User: The target is the dual-specificity RNA pseudouridine synthase RluA.

Target sequence: MNNPSPPKFVYRPPMEPYLEVLHVDQDILVVNKPSGLLSVPGKAAEHADCVEQRAQEQFPDARIVHRLDLDTSGVFVLAMNREAHRHLGLQFERRKTSKTYVARVSGVPVTEKGRVTLPLRCDWPNRPKQMVCFEHGKAAHTDWQVMEHDLKTAKLRLIPITGRSHQLRVHLLAIGHPILGDRFYAQGDALTASDRLLLHAQTLTLHHPSNGERVTFTVPCPF

Starting binder sequence: MTEEEKKELIKTIRSRAILFLNANLSKKPTMLEKGEITKEQYEKLFEIAKNFYKFVEEQVKKIAE

Predicted structure:
Amino acid sequence: MNNPSPPKFVYRPPMEPYLEVLHVDQDILVVNKPSGLLSVPGKAAEHADCVEQRAQEQFPDARIVHRLDLDTSGVFVLAMNREAHRHLGLQFERRKTSKTYVARVSGVPVTEKGRVTLPLRCDWPNRPKQMVCFEHGKAAHTDWQVMEHDLKTAKLRLIPITGRSHQLRVHLLAIGHPILGDRFYAQGDALTASDRLLLHAQTLTLHHPSNGERVTFTVPCPF
Amino acid sequence: MTEEEKKELIKTIRSRAILFLNANLSKKPTMLEKGEITKEQYEKLFEIAKNFYKFVEEQVKKIAE
Repeated sequence: MNNPSPPKFVYRPPMEPYLEVLHVDQDILVVNKPSGLLSVPGKAAEHADCVEQRAQEQFPDARIVHRLDLDTSGVFVLAMNREAHRHLGLQFERRKTSKTYVARVSGVPVTEKGRVTLPLRCDWPNRPKQMVCFEHGKAAHTDWQVMEHDLKTAKLRLIPITGRSHQLRVHLLAIGHPILGDRFYAQGDALTASDRLLLHAQTLTLHHPSNGERVTFTVPCPF
Repeated sequence: MTEEEKKELIKTIRSRAILFLNANLSKKPTMLEKGEITKEQYEKLFEIAKNFYKFVEEQVKKIAE
């Protein structure tokens, strides 16, 4: 067992575009988060640059209501006032939002669709990595479907039913299909096939804080 | 057995156990929602999965020495 300390984290977030705004109104701000940018500030001073900080520079009242992994790209919503923050926060907490992700994975699943129902927890000696753990893990559920494939890889639509840390990455690893470019969970050809994690938050459907209408925001998958 | 061979064997054992468990658990939440199994049956299946994996980890520890 024996795990060395994780490698040092070198944080070089993309600077262009600085903040890609997809929608703004009195209650919500929707942006396209790039791969390699933190959602919220990290502990170190050099990890202050993040979606929240960039958004607040242009929209001072913007506040985080959810997170995406450092290397995950895609649709990201912020609240623009206290009431919207409360309203959206409850939606994420009660799983009233609907989300679709796209990933490209190593190998081609033998079925066109499936489900992963494996509990997850933090892999403490190797943090921030997560792991399947039946003893102490929290329930986690992911639906997946093949969109297309070539001989060695497949593009999957992913629907996380729960929102555990690294859930999609660990669930796909657990079924033998690690996401390409995943610096935590992929090895060999799967790791070197891409210089970024090929995971993208493509759609987010929520109830608008002002009127309760269901709205969907989409960022096309860039890979 | 070399340390590298031990690591690969352990990795294989864990992977196969997890794949087996997911194959048996993956549709159970939907079956519960549809009433095809009871809540008691659902919870029992996950308790069985927990105990099975605990046994797997005990065997892995023996291999690692």

All structures and binding outcomes here are predictions from modelled complexes, not measurements.

Is the R14F+L25I variant a poorer binder than the starting design?

Model: Yes, it is predicted to be far poorer. Both changes lie in the binder's first helix, where R14 has no stable target contact and L25 grazes the target's T117 and F134. The variant has no reliable docked position, so contacts cannot show which change is responsible. The starting design remains the current lead.

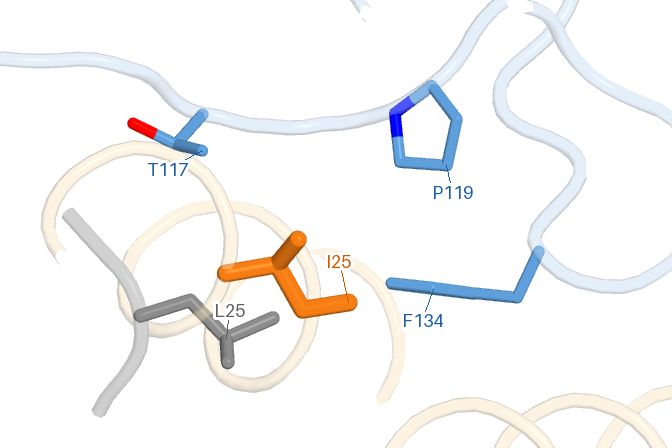
L25I near the target's T117, P119 and F134, overlaid on the earlier pose, with the old side chain gray, the new one orange and target residues blue. Dashes in these pictures mark polar contacts in a single prediction; some don't hold up in repeat predictions, and the text doesn't count them.

User: Predict the outcome of P29F+Y53M on complex formation.

Model: Complex formation is predicted to be strongly favoured. The binder's P29 touches only the target's T117, whereas F29 also reaches R115 and H141. Phenylalanine offers a broad face to these strand residues, and removing proline may steady the first helix. In the second helix, M53 rests on the target's F134, as Y53 did. The binder's E33 also gains a salt bridge to R115, L25 settles against F134, and F46 shifts from T117 to P119. Both changes enter the current lead, though their contributions cannot be separated.

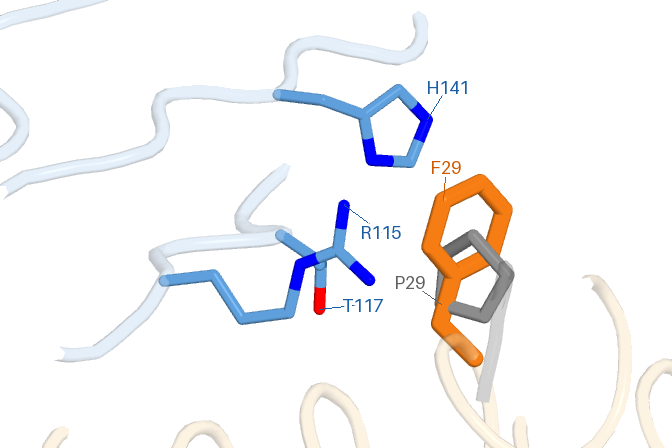
P29F beside the target's R115, T117 and H141.

User: Would L25E+T30E bind less well than the current lead?

Model: Yes, much less well in the prediction. The binder's L25 sits against the target's F134, but E25 only brushes it and T117. T30 hydrogen-bonds to the target's R115, whereas E30 hardly reaches it despite their opposite charges. Trading nonpolar packing and a hydrogen bond for poorly partnered charges probably outweighs a new bond from the binder's S26 to the R115 backbone.

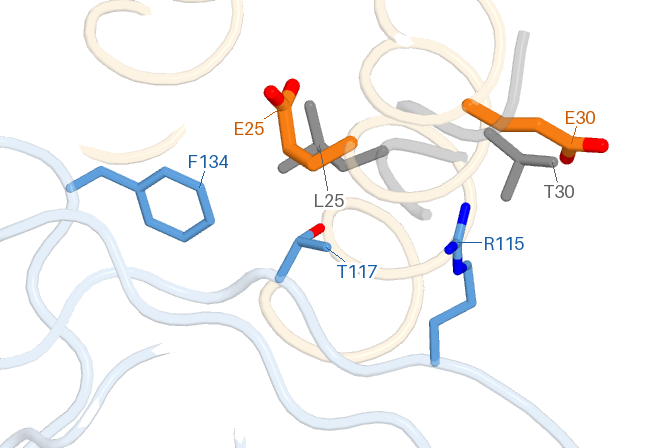
L25E and T30E with the target's R115, T117 and F134.

User: Is T30V+A49M a poorer binder than the current lead?

Model: Yes, it is predicted to be poorer. Valine resembles threonine in shape but lacks its hydroxyl, so the binder's V30 loses the hydrogen bond to the target's R115. In the second helix, the small A49 fits against the target's F134, while the longer M49 finds no lasting contact. Either loss could matter.

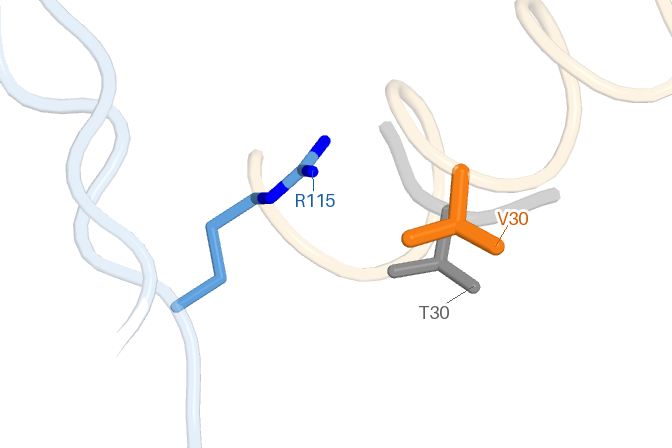
T30V beside the target's R115.

User: What does I18L+F29M do to complex formation?

Model: It is predicted to leave it about unaffected. The binder's I18 touches the target's L118 and V132, while L18 keeps only V132. M29 keeps the target's T117 but gives up F29's contacts with R115 and H141. The thinner contacts do not explain the even result, and neither change is kept.

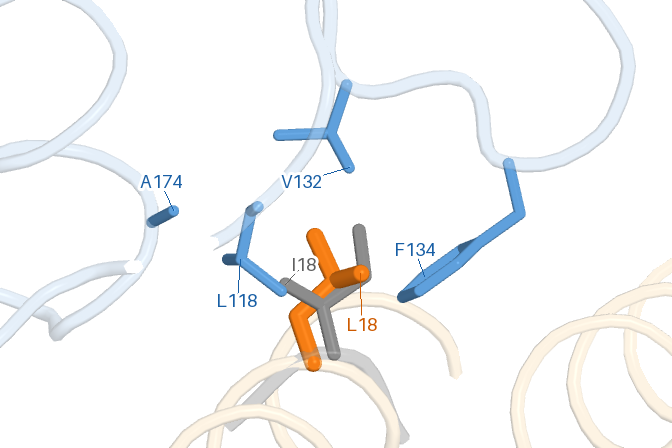
I18L among the target's L118, V132, F134 and A174.

User: Would I18V+L19M bind less well than the current lead?

Model: No, it is expected to bind about as well. The binder's shorter V18 holds the target's L118 but lets go of V132, and M19 lies against the target's helical I175 just as L19 does. These first-helix positions seem to tolerate modest nonpolar swaps. The current lead stands.

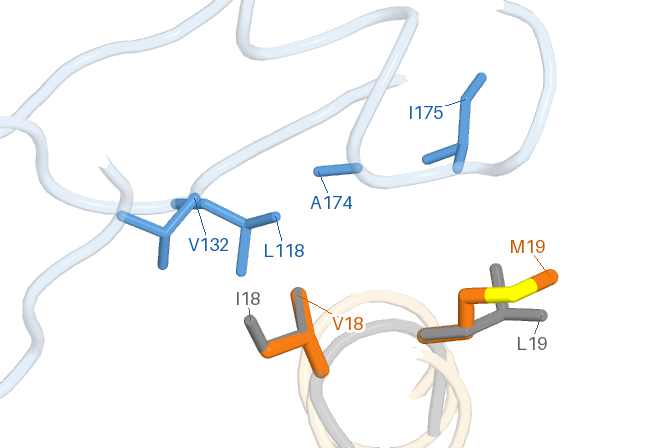
I18V and L19M with the target's L118, V132, A174 and I175.

User: Is N22S+L45Y a poorer binder than the current lead?

Model: No, it is predicted to be a better one. The binder's N22 hydrogen-bonds to the target backbone at R115 and T117 and touches V116 and L118. The smaller S22 keeps the T117 bond and L118 contact, while the binder's S26 gains backbone bonds to R115 and T117. L25 now presses on T117 as F29 leaves it. Serine may let the helix sit more snugly along this strand. Position 45, in the second helix, has no persistent target contact before or after, though an indirect effect is possible. Both changes join the current lead.

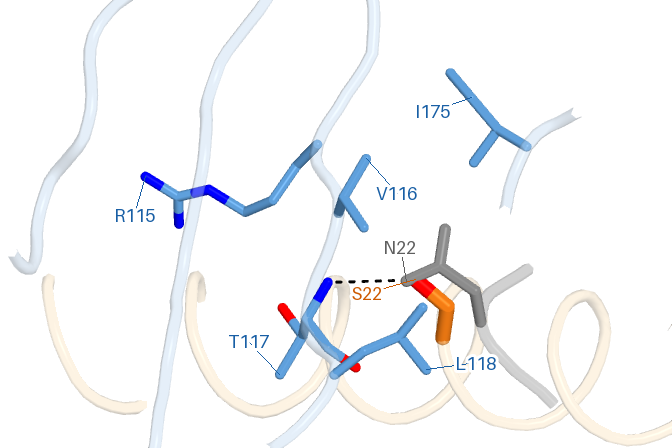
N22S beside the target's R115, V116, T117, L118 and I175.

User: Predict the outcome of L25Y+F29L on complex formation.

Model: Complex formation is predicted to be strongly disfavoured. The binder's L25 nestles against the target's T117 and F134, while Y25 only skims T117. L29 retains F29's contacts with the target's R115 and H141 but exchanges I161 for T117. The binder's S26 also loses its bond to the T117 backbone, although K11 gains one to the target's Q187. Tyrosine may fit poorly in leucine's place.

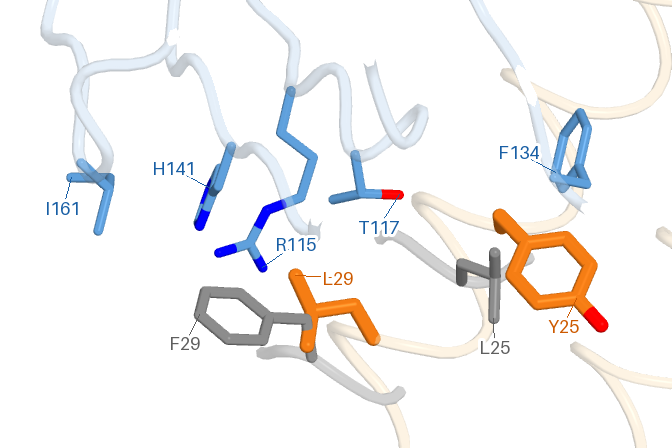
F29L and L25Y with the target's R115, T117, F134, H141 and I161.

User: Would F29L+E33D bind less well than the current lead?

Model: Yes, it is expected to bind less well. The binder's L29 stays on the target's R115 and H141 but misses I161, and D33 preserves E33's salt bridge to R115. Meanwhile, the binder's S22 and S26 lose their bonds to the T117 backbone, and L25 comes off T117. The smaller side chains may shift the helix along this strand.

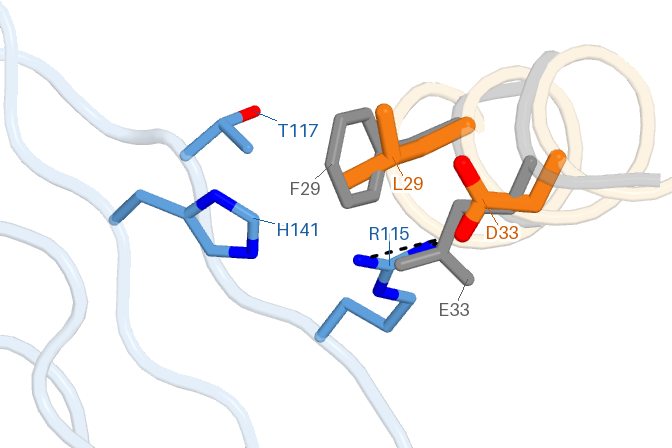
F29L and E33D near the target's R115, T117 and H141, with the old binder overlaid on the new pose.

User: Is L19N+L25F a poorer binder than the current lead?

Model: Yes, far poorer by prediction, with no dependable pose to inspect. In the current lead, the binder's L19 meets the target's I175, and L25 meets T117 and F134. Polar asparagine would be a poor partner for isoleucine, and phenylalanine may crowd position 25, but both reasons are inferences.

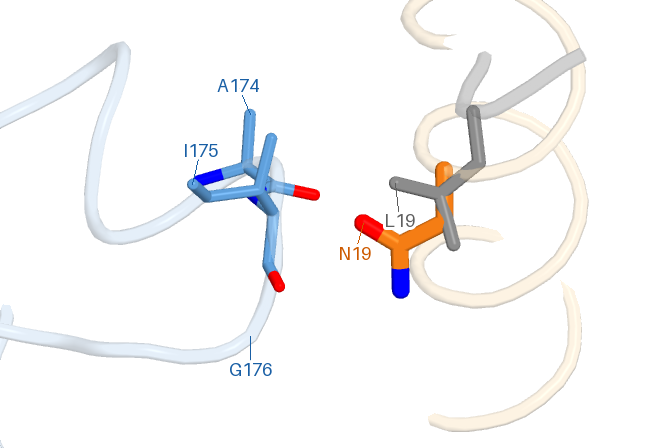
L19N near the target's A174, I175 and G176.

User: How does L25K+F29Y affect complex formation?

Model: It is predicted to be strongly disfavoured, and the binder's placement becomes uncertain. Lysine would put a charge where the binder's L25 contacts the target's T117 and F134. Tyrosine adds a hydroxyl to the ring that meets the target's R115, H141 and I161. Lysine is the likelier culprit, since every replacement of L25 so far has accompanied a large setback.

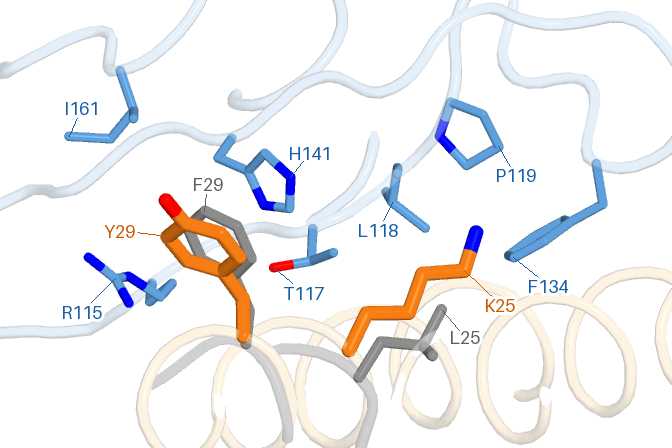
F29Y and L25K overlaid on the earlier pose, near the target's R115, T117, F134, H141 and I161.

User: Would T30I+K50R bind less well than the current lead?

Model: Yes, far less well according to the model. The binder's I30 touches the target's R115 but cannot make T30's hydrogen bond, and F29 loses its contact with that arginine. In the second helix, R50 keeps K50's contacts with the target's loop residues F134 and E135 and adds a bond to the F134 backbone. The weakened hold on R115 is the more plausible cause, consistent with the other T30 replacements.

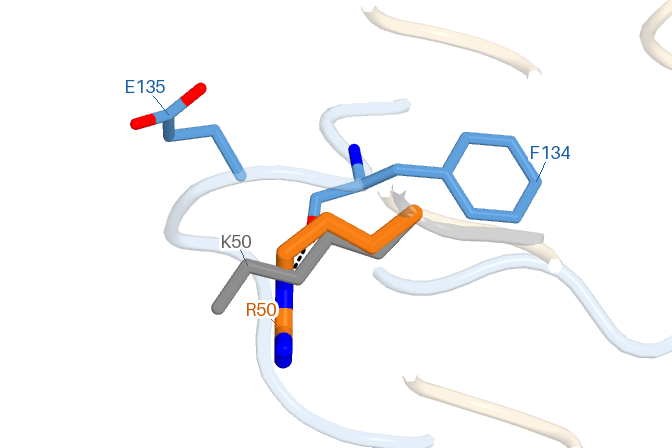
K50R beside the target's F134 and E135.

User: Is F29M+M53A a poorer binder than the current lead?

Model: Yes, it is predicted to be poorer. The binder's M29 retains the target's H141 but loses R115 and I161. A53 still touches the target's F134, with less surface to offer than methionine. Since F29M was tolerated alongside I18L in an earlier lead, the cost may come from alanine or from the altered surroundings of position 29.

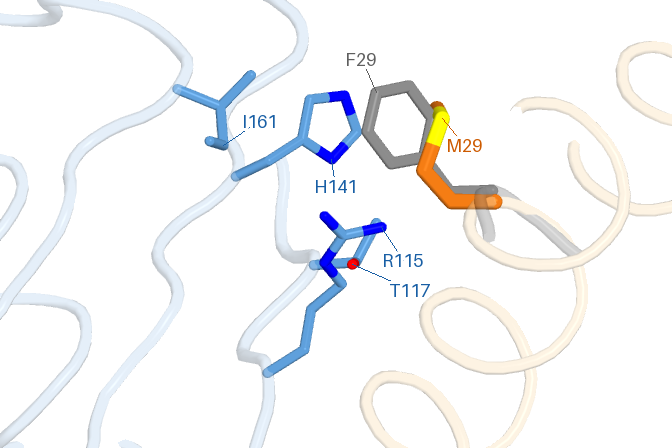
F29M near the target's R115, T117, H141 and I161.

User: Predict the outcome of F29Y+M53F on complex formation.

Model: Complex formation is predicted to be essentially unaffected. The binder's Y29 keeps a ring against the target's R115 and H141, though it loses I161, and F53 takes over M53's contact with the target's F134. Tolerance of tyrosine here adds to the suspicion that lysine caused the L25K+F29Y setback. The current lead is unchanged.

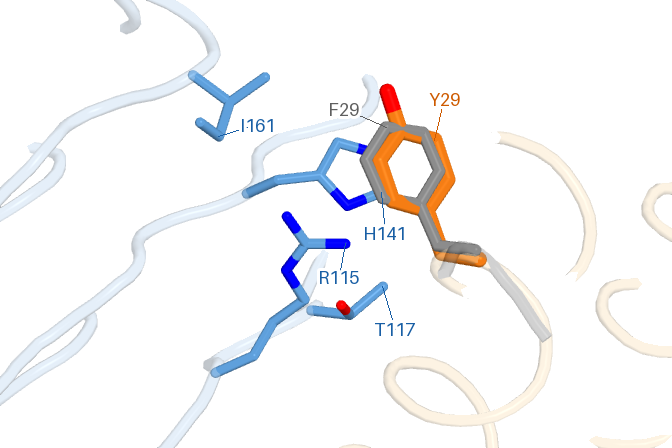
F29Y near the target's R115, T117, H141 and I161.

User: Would L21Q+L25I bind less well than the current lead?

Model: Yes, it is expected to bind much less well. The binder's Q21 still touches the target's F134 but is more polar than leucine, and I25 only grazes T117 and F134. The binder's I18 leaves L118 and S22 loses its T117 backbone bond, while K11 gains a bond to Q187 and F29 a contact with T117. Isoleucine branches closer to the backbone than leucine, so shape as well as hydrophobicity may matter at position 25.

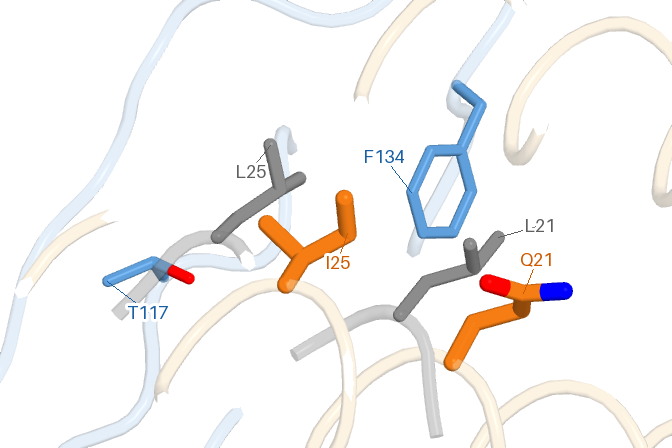
L25I and L21Q with the target's T117 and F134.

User: Is F29P+K50N a poorer binder than the current lead?

Model: Yes, it is predicted to be far poorer. The binder's P29 touches the target's R115, T117 and H141 but not I161. N50 keeps K50's contacts with the target's F134 and E135 and bonds to the E135 backbone, but lacks a positive charge beside that glutamate. The binder's K11 gains a bond to Q187, yet I18 leaves L118, L25 leaves T117, and S22 loses its T117 backbone bond. Proline may distort the first helix, though the lost charge could also contribute.

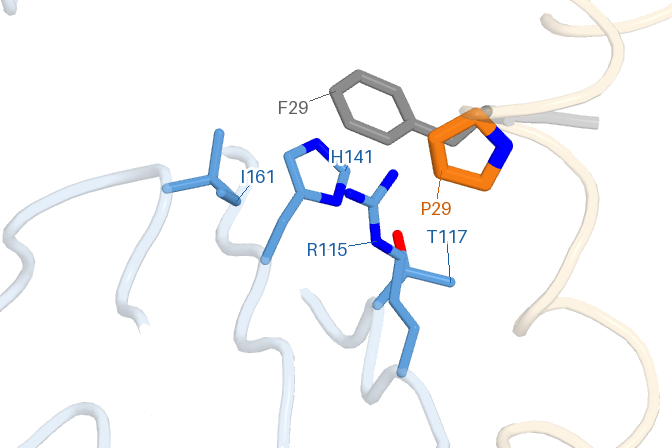
F29P near the target's R115, T117, H141 and I161.

User: Which design comes out best, and what does this target want?

Model: The best carries N22S+P29F+L45Y+Y53M. It has a confidently modelled interface and is predicted to bind far better than the start.

Final binder sequence: MTEEEKKELIKTIRSRAILFLSANLSKKFTMLEKGEITKEQYEKYFEIAKNFMKFVEEQVKKIAE

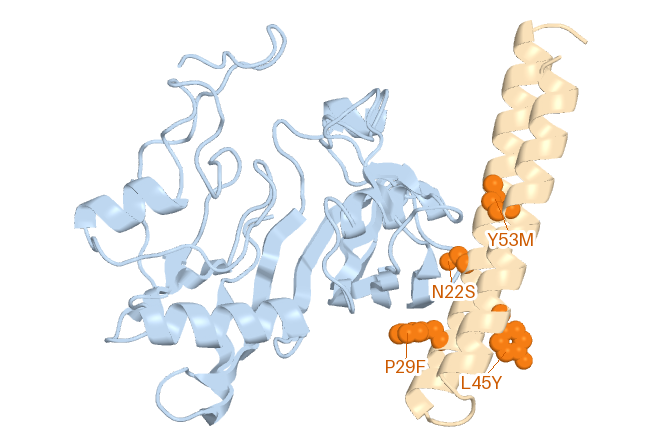
The whole final complex, with the target pale blue, the binder pale orange and side chains that differ from the start as orange spheres.

The predictions favour a first helix lying along the target's R115 to L118 strand, with small hydroxyl side chains at binder positions 22 and 26 bonding to its backbone. The target's R115 suits a hydrogen-bonding T30, an acidic E33 and an aromatic ring at 29, where phenylalanine also reaches H141 and I161.

The target's F134 is the other anchor, surrounded by the binder's L21, L25, F46, A49, K50 and M53. Leucine is favoured at 25, a small residue at 49 and a sizeable nonpolar one at 53. Binder positions 18 and 19 accept several aliphatic side chains against the target's L118 and I175.

Because the changes come in pairs, individual effects remain inferences. Still, the predictions argue against replacing the binder's L25 or T30, putting proline at 29, or placing polar residues at 19 and 21.